Mutating a minibinder against Plasmid maintenance system killer

The target was Plasmid maintenance system killer from Pseudomonadota, possibly a single domain of it: MIKTFKNKDLQSLWETGKSKIDSRLQQRIIRRLDTLDAASQVSDINVPGYNFHMLKGFTPNRYTVHINGPWCITFEFKDGHVYHVDLEQYH

The starting design was a 76-residue minibinder: QEEEFASDEEIQAVLDKMTPEERALAERVVRLLRANGLFLNKELVAEHRNNPDLMFRIILRMAKRNLGIEFRLPGQ

Computed backbone of the complex, before any changes:
Amino acid sequence: MIKTFKNKDLQSLWETGKSKIDSRLQQRIIRRLDTLDAASQVSDINVPGYNFHMLKGFTPNRYTVHINGPWCITFEFKDGHVYHVDLEQYH
Amino acid sequence: QEEEFASDEEIQAVLDKMTPEERALAERVVRLLRANGLFLNKELVAEHRNNPDLMFRIILRMAKRNLGIEFRLPGQ
Repeated sequence: MIKTFKNKDLQSLWETGKSKIDSRLQQRIIRRLDTLDAASQVSDINVPGYNFHMLKGFTPNRYTVHINGPWCITFEFKDGHVYHVDLEQYH
Repeated sequence: QEEEFASDEEIQAVLDKMTPEERALAERVVRLLRANGLFLNKELVAEHRNNPDLMFRIILRMAKRNLGIEFRLPGQ
């Protein structure tokens, strides 16, 4: 299950359904968060279209899934729980 | 923001890949979610159509998170 967020707007979207995040991204984000919350092992998050992979150079291990365009959700995964969930723009 | 919801046929196709006990419970939970205005997103069901174990967990997690109701399989 999702335990902690780094991004407050992402936390607001997850906890309340309301957020400043671009409305065109919100449903894609919610679907990915539903998957993260239900995952029992990190490989469960390797969903077609997510471009799931480990980011290099992080301790503890940090992972990414793609939303749309340059936007990604990044997170840490340990023992069936998801931590420090963030919304990041690459490039 | 308008989202497309999964049809009964799309949902049933994933439920039919579960064990009989999981399918029976998931069917009840989906009905309860719908009665409370909570619908499964079409793309969510499609992207997990070949992972019934994860889809089962998603359905139960949605009920716990949104309704405060924890469902369990018999014998758990």

Every structure and binding outcome here came from computational prediction, not from measurement.

The first candidate carried Leu33Met, in binder helix 2, where the leucine had no stable contact with the target. The mutation was expected to enhance affinity, and the candidate became the current lead. Met33 made no stable contact either, but binder Met62 now packed against target Asp34. Any benefit was probably indirect, perhaps through a small adjustment in how the binder's helices sat together.

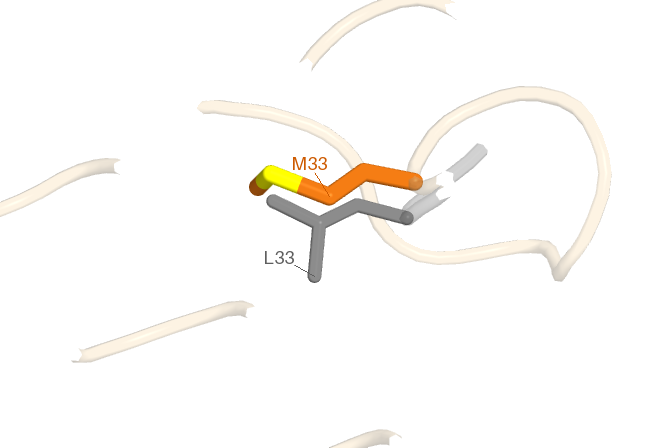
Leu33Met, with the old side chain gray and the new one orange; target residues, blue in these close-ups, were too distant to be drawn here. In every panel, a dashed line is a polar contact in that particular model; the discussion ignores those that don't recur across predictions.

Arg57Ser, in binder helix 4, replaced an arginine that hydrogen-bonded to the backbone of target Ala38 and lay against target Ser40. This was expected to reduce affinity, so the arginine stayed. Ser57 only grazed Ala38, and binder Arg61 shifted its packing from target Met1 to Asp37. Serine was probably too short to span the gap that arginine had crossed.

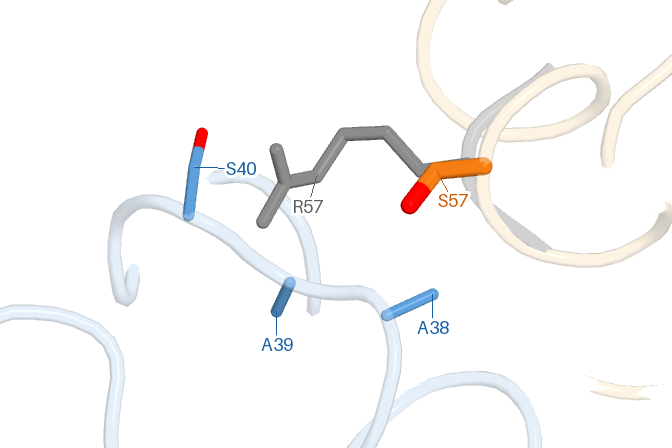
Arg57Ser beside target Ala38, Ala39 and Ser40.

Leu44Tyr/Arg65Ile changed two binder helices at once. Leu44, in helix 3, had packed against target Arg31, while Arg65, in helix 4, had rested on target Trp14 and hydrogen-bonded to its backbone. The pair was expected to reduce affinity greatly and was dropped. The binder could not be placed reliably on the target, so no new contacts could be read. Crowding by the tyrosine and isoleucine's lack of a side-chain hydrogen-bond donor were both plausible causes.

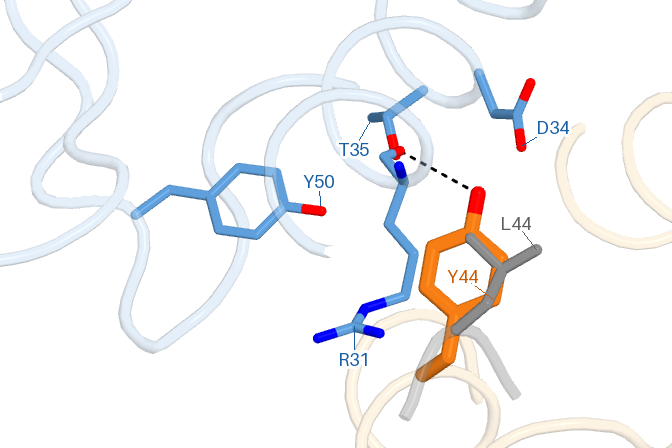
Leu44Tyr with target Arg31, Asp34, Thr35 and Tyr50.

Glu43Asp/Glu47Leu altered two acidic residues of binder helix 3. Glu43 had touched target Arg31, and Glu47 had packed against target Val47 and Tyr50, with a hydrogen bond to the tyrosine. A large reduction in affinity was expected, and the current lead stood. Both new side chains kept their packing partners, but Leu47 could not form the hydrogen bond. That loss may have mattered, although the shortening at position 43 could also have contributed.

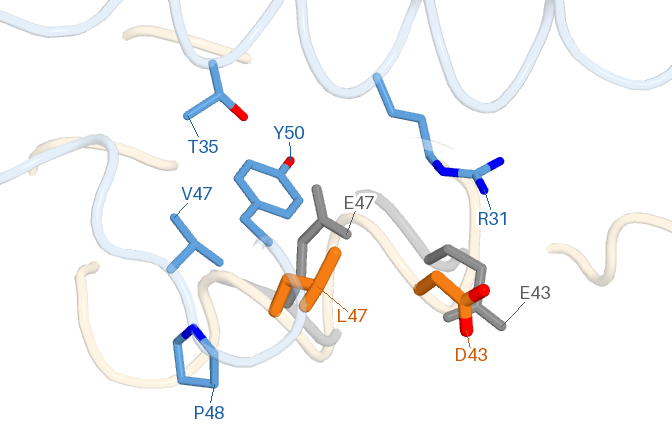
Glu43Asp/Glu47Leu near target Arg31, Val47 and Tyr50.

In Glu47Tyr/Ile58Leu, the same hydrogen-bonding glutamate was replaced along with binder Ile58, a helix 4 residue in contact with target Ala38. The candidate was expected to reduce affinity and was set aside. Tyr47 lay against target Val47 and Tyr50 without the hydrogen bond, while Leu58 reached target Asp34 as well as Ala38. Hydrogen bonds appeared elsewhere, to target Asp44, Ser40 and the backbone of Asp37, but binder Glu43 and Leu44 came off target Arg31, and binder Glu3 off target Gln27. The binder seemed to have shifted toward one end of the site at the expense of the other.

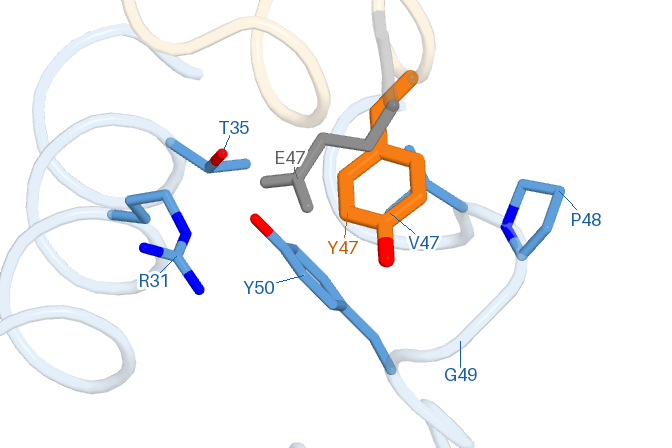
Glu47Tyr among target Arg31, Val47, Pro48 and Tyr50.

Glu47Met/Arg57Met put methionine in place of the binder residues that hydrogen-bonded to target Tyr50 and to the backbone of target Ala38. Together the mutations were expected to reduce affinity sharply, and neither was kept. Met47 still packed against target Val47 and Tyr50, but Met57 hardly reached Ala38, and both hydrogen bonds were gone. A new salt bridge from binder Glu43 to target Arg28 apparently did not compensate.

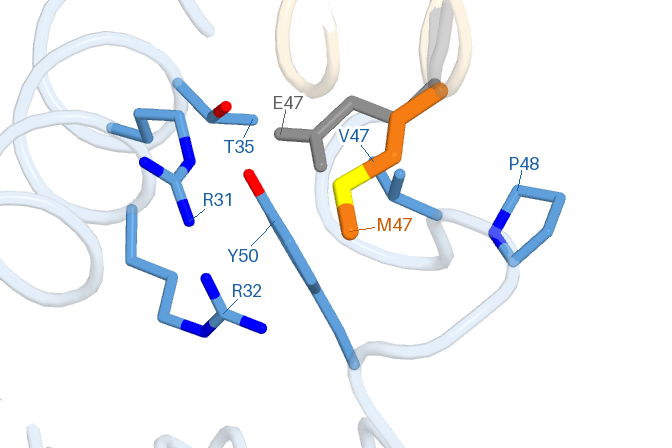
Glu47Met with target Arg31, Thr35, Val47 and Tyr50.

Next came Glu43Met/Glu47Asp, again at the binder glutamates facing target Arg31 and target Val47 and Tyr50, respectively. Affinity was expected to stay about the same, and the current lead was retained. Met43 packed against Arg31, and Asp47 preserved both the packing and the hydrogen bond to Tyr50. This suggested that a shorter carboxylate could serve at position 47 and that position 43 did not need a charge, though opposing effects could have cancelled.

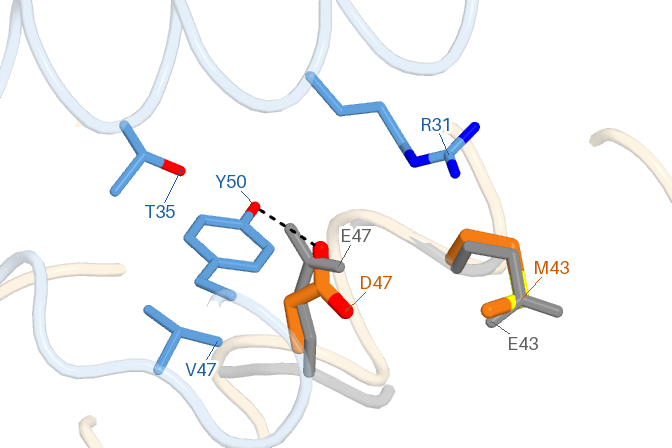
Glu43Met/Glu47Asp beside target Arg31, Thr35, Val47 and Tyr50.

Leu54Tyr/Arg57Trp brought two aromatic rings into binder helix 4. Leu54 had sat against target Ala38 and Asp44, and Arg57 against target Ser40 and the backbone of Ala38. The expected result was a steep reduction in affinity, so the pair was discarded. No trustworthy bound arrangement emerged. The rings may have been too bulky for the close approach that the small Ala38 allowed, but their effects could not be separated.

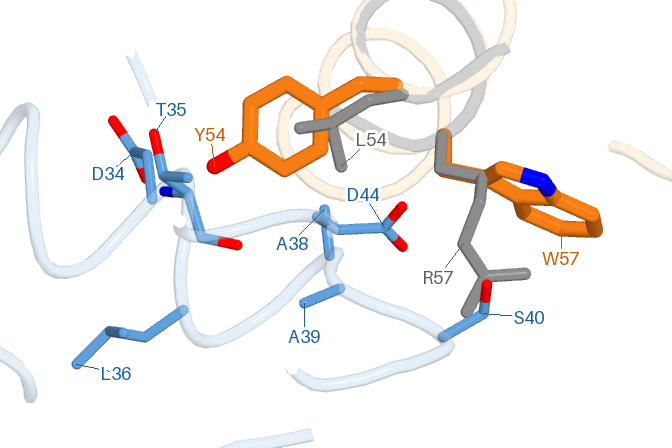
Leu54Tyr/Arg57Trp laid onto the earlier design's pose, with target Thr35, Ala38, Ser40 and Asp44.

Glu47Gln/Arg57Tyr removed the charges from the binder's hydrogen-bond partners for target Tyr50 and the target Ala38 backbone. It was expected to reduce affinity greatly, leaving the current lead in place. The binder's placement was too uncertain for contacts to explain the result. Glutamine can still form hydrogen bonds, but with tyrosine introduced alongside it, its own suitability remained unknown.

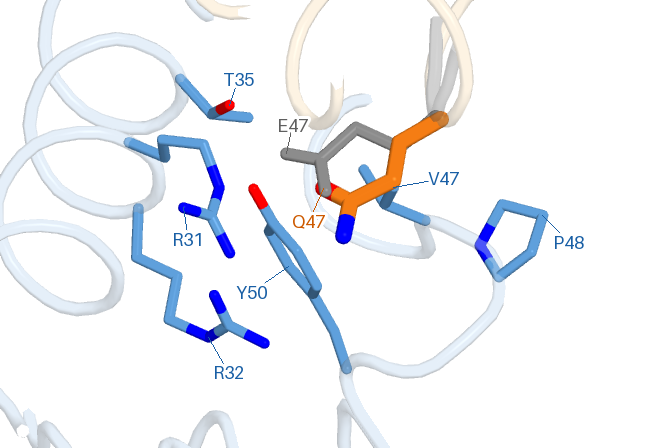
Glu47Gln overlaid on the earlier design's pose, near target Arg31, Val47 and Tyr50.

Glu43Leu/Leu54Met changed the binder glutamate lying against target Arg31 and the binder leucine touching target Ala38 and Asp44. This candidate was expected to enhance affinity and became the current lead, with Met33 carried along. Leu43 kept the contact with Arg31, while Met54 held the old contacts and added target Thr35 and Ala39. Near the binder's N terminus, Glu2 now packed against target Gln27 and Arg28 and formed a salt bridge with the latter. Flexible methionine probably fitted the surface more fully, and leucine may have suited the nonpolar stretch of Arg31's side chain, but neither mutation was tested alone.

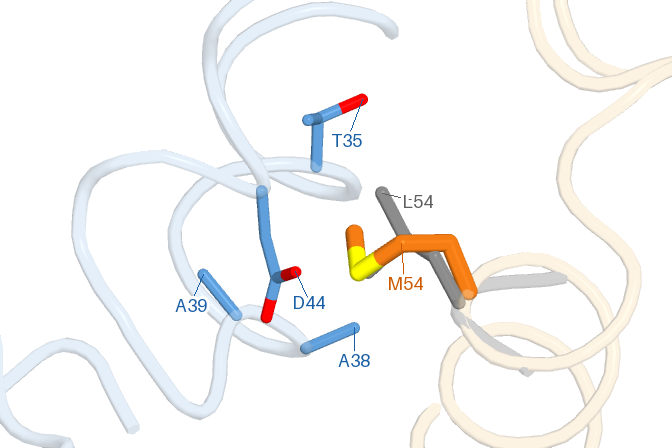
Leu54Met with target Thr35, Ala38, Ala39 and Asp44.

Leu44Thr placed a smaller, polar residue where the binder's leucine had packed against target Arg31. A reduction in affinity was expected, and Leu44 was kept. Thr44 made only glancing contact with Arg31, binder His48 lost its hydrogen bond and packing with target Thr35, and binder Glu2 left target Gln27. Leucine's reach probably helped seat this part of helix 3.

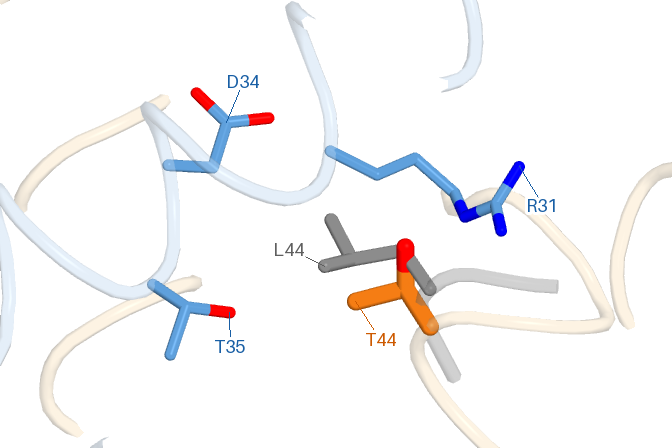
Leu44Thr next to target Arg31, Asp34 and Thr35.

Arg57Lys conserved the positive charge of a binder arginine that, in the current lead, packed against target Ala38 and Ser40. The mutation was expected to reduce affinity and was not adopted. Lys57 formed a hydrogen bond to Ser40 and a salt bridge with target Asp44, but the arginine's packing disappeared, as did the hydrogen bond from binder His48 to target Thr35. The broad guanidinium group seemed to offer a fit that charge alone did not.

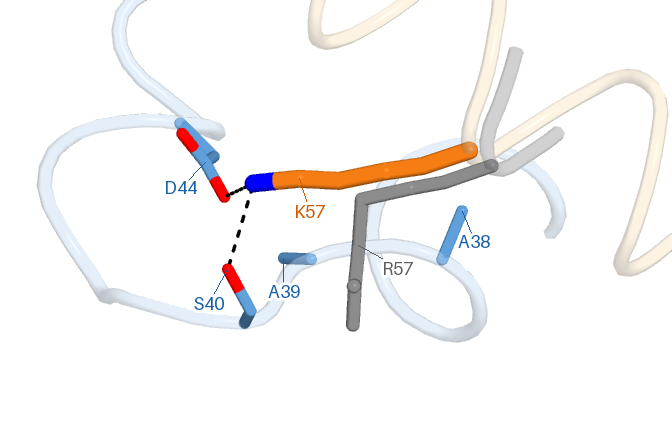
Arg57Lys alongside target Ala38, Ala39, Ser40 and Asp44.

Leu43Glu/Met54Ala restored the binder's original glutamate opposite target Arg31 and trimmed the methionine that touched target Thr35, Ala38, Ala39 and Asp44. The pair was expected to reduce affinity severely and was rejected. No dependable model of the complex resulted. Because an earlier lead had docked with Glu43 and differed from this candidate only in having Leu54, the alanine was the likely cause, presumably leaving too little side chain to fill the interface.

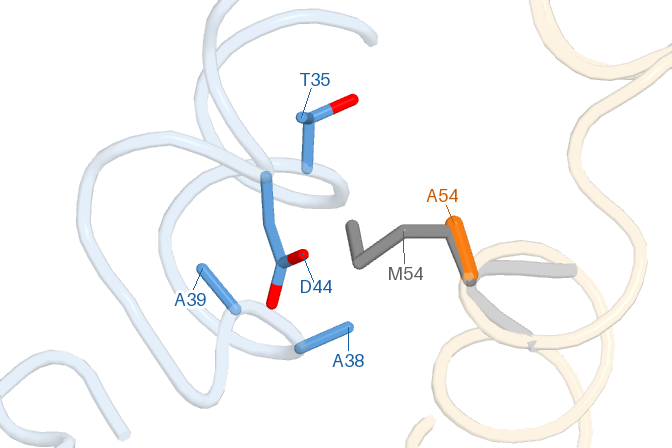
Met54Ala superimposed on the earlier design's pose, with target Thr35, Ala38, Ala39 and Asp44.

Arg65Met replaced the binder arginine that lay on target Trp14 and hydrogen-bonded to its backbone. On its own, this was expected to reduce affinity by a wide margin, and the current lead was unchanged. Met65 still touched Trp14 but made no hydrogen bond, and binder Glu2 lost its hold on target Gln27 and Arg28, including the salt bridge to Arg28. Nonpolar contact with the tryptophan appeared insufficient without the bond to its backbone.

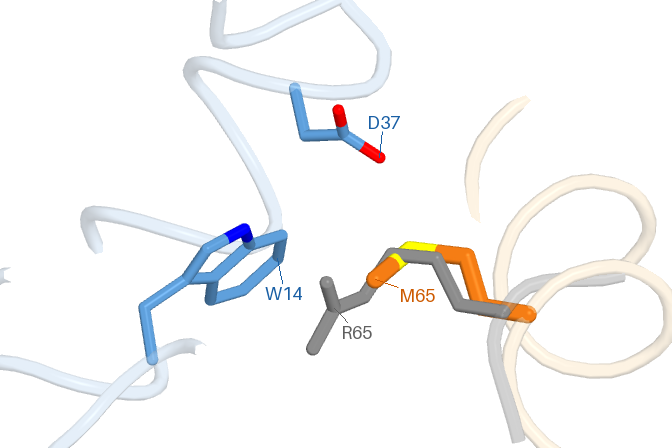
Arg65Met near target Trp14 and Asp37.

One helical turn away in the binder, Arg61Tyr exchanged an arginine that packed against target Met1 and Ala38 and formed a salt bridge with target Asp37. Reduced affinity was expected, so the mutation was left out. Tyr61 packed against the same residues but could not pair with the charge of Asp37, and binder Glu2 again detached from target Gln27 and Arg28. The acidic neighbor probably favored a positive side chain here.

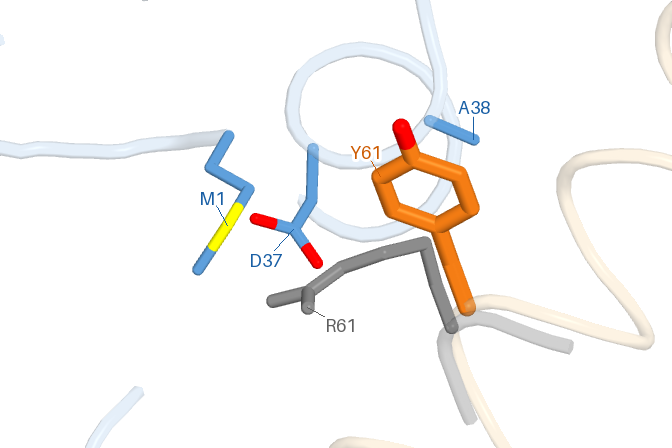
Arg61Tyr with target Met1, Asp37 and Ala38.

His48Ser, in binder helix 3, shortened a residue that hydrogen-bonded to target Thr35 and packed against target Thr35 and Val47. It was expected to reduce affinity substantially, and the histidine remained. Ser48 had no lasting contact with the target, and binder Leu43 came away from target Arg31. Binder Glu2 and Glu3 left target Gln27 and gained salt bridges to target Arg32 and Arg28, respectively. Serine's hydroxyl probably could not reach far enough to replace a ring that supplied both packing and a hydrogen bond.

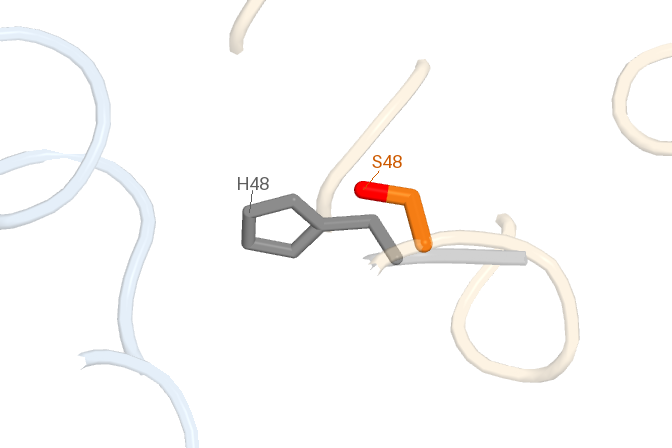
His48Ser, with the old binder laid onto the new pose and no target residue near enough to be drawn.

Ile58Tyr enlarged the binder helix 4 residue that rested on target Ala38. The change was expected to reduce affinity and was not carried forward. Tyr58 packed against target Asp34 instead. Other contacts rearranged: binder Asn51 gained a hydrogen bond to target Asp44, for example, while binder Asn41, His48 and Met54 lost their packing with target Arg31, Val47 and Ala39, respectively. As in the candidate containing Leu58, a different shape here may have nudged the binder into a less favorable position.

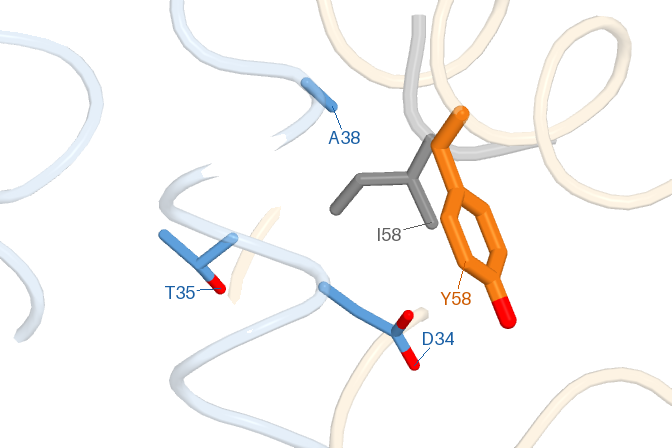
Ile58Tyr beside target Asp34, Thr35 and Ala38.

The best design overall was Leu33Met/Glu43Leu/Leu54Met. Together these mutations were expected to enhance affinity greatly over the starting design, and the interface was predicted with confidence.

Its sequence was: QEEEFASDEEIQAVLDKMTPEERALAERVVRLMRANGLFLNKLLVAEHRNNPDMMFRIILRMAKRNLGIEFRLPGQ

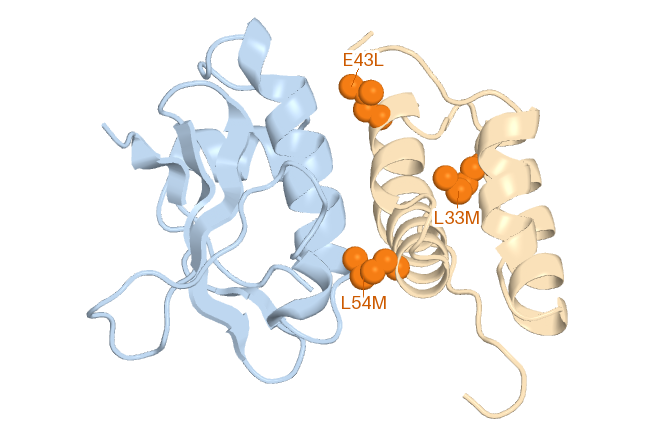
The whole final complex, with the target pale blue, the binder pale orange and the side chains from Leu33Met/Glu43Leu/Leu54Met as orange spheres.

The predictions favored a binder that laid helices 3 and 4 against the target helix bearing Arg31, Thr35 and Ala38. On binder helix 3, they favored leucine at 44 against target Arg31 and histidine at 48 against target Thr35. Position 47 appeared to want a carboxylate able to hydrogen-bond to target Tyr50, although it was never mutated alone, while position 43 accepted leucine or methionine. On binder helix 4, a medium-sized, flexible hydrophobic residue seemed to suit position 54, and isoleucine suited 58. Arginine was preferred at 57 against target Ala38 and Ser40, at 61 for the salt bridge to target Asp37, and at 65 for the backbone of target Trp14. Binder Glu2 added salt bridges to target Arg28 and Arg31, and binder Met33 apparently helped from outside the interface.

The predictions disfavored small side chains at binder positions 44, 48, 54 and 57, and substitutions that kept packing but gave up a hydrogen bond or salt bridge at 47, 61 or 65. Even lysine did not stand in for Arg57. Every candidate that introduced tyrosine or tryptophan was expected to reduce affinity, though several carried a second mutation. Overall, the modelled target preferred modest hydrophobic adjustments that left the polar anchors intact.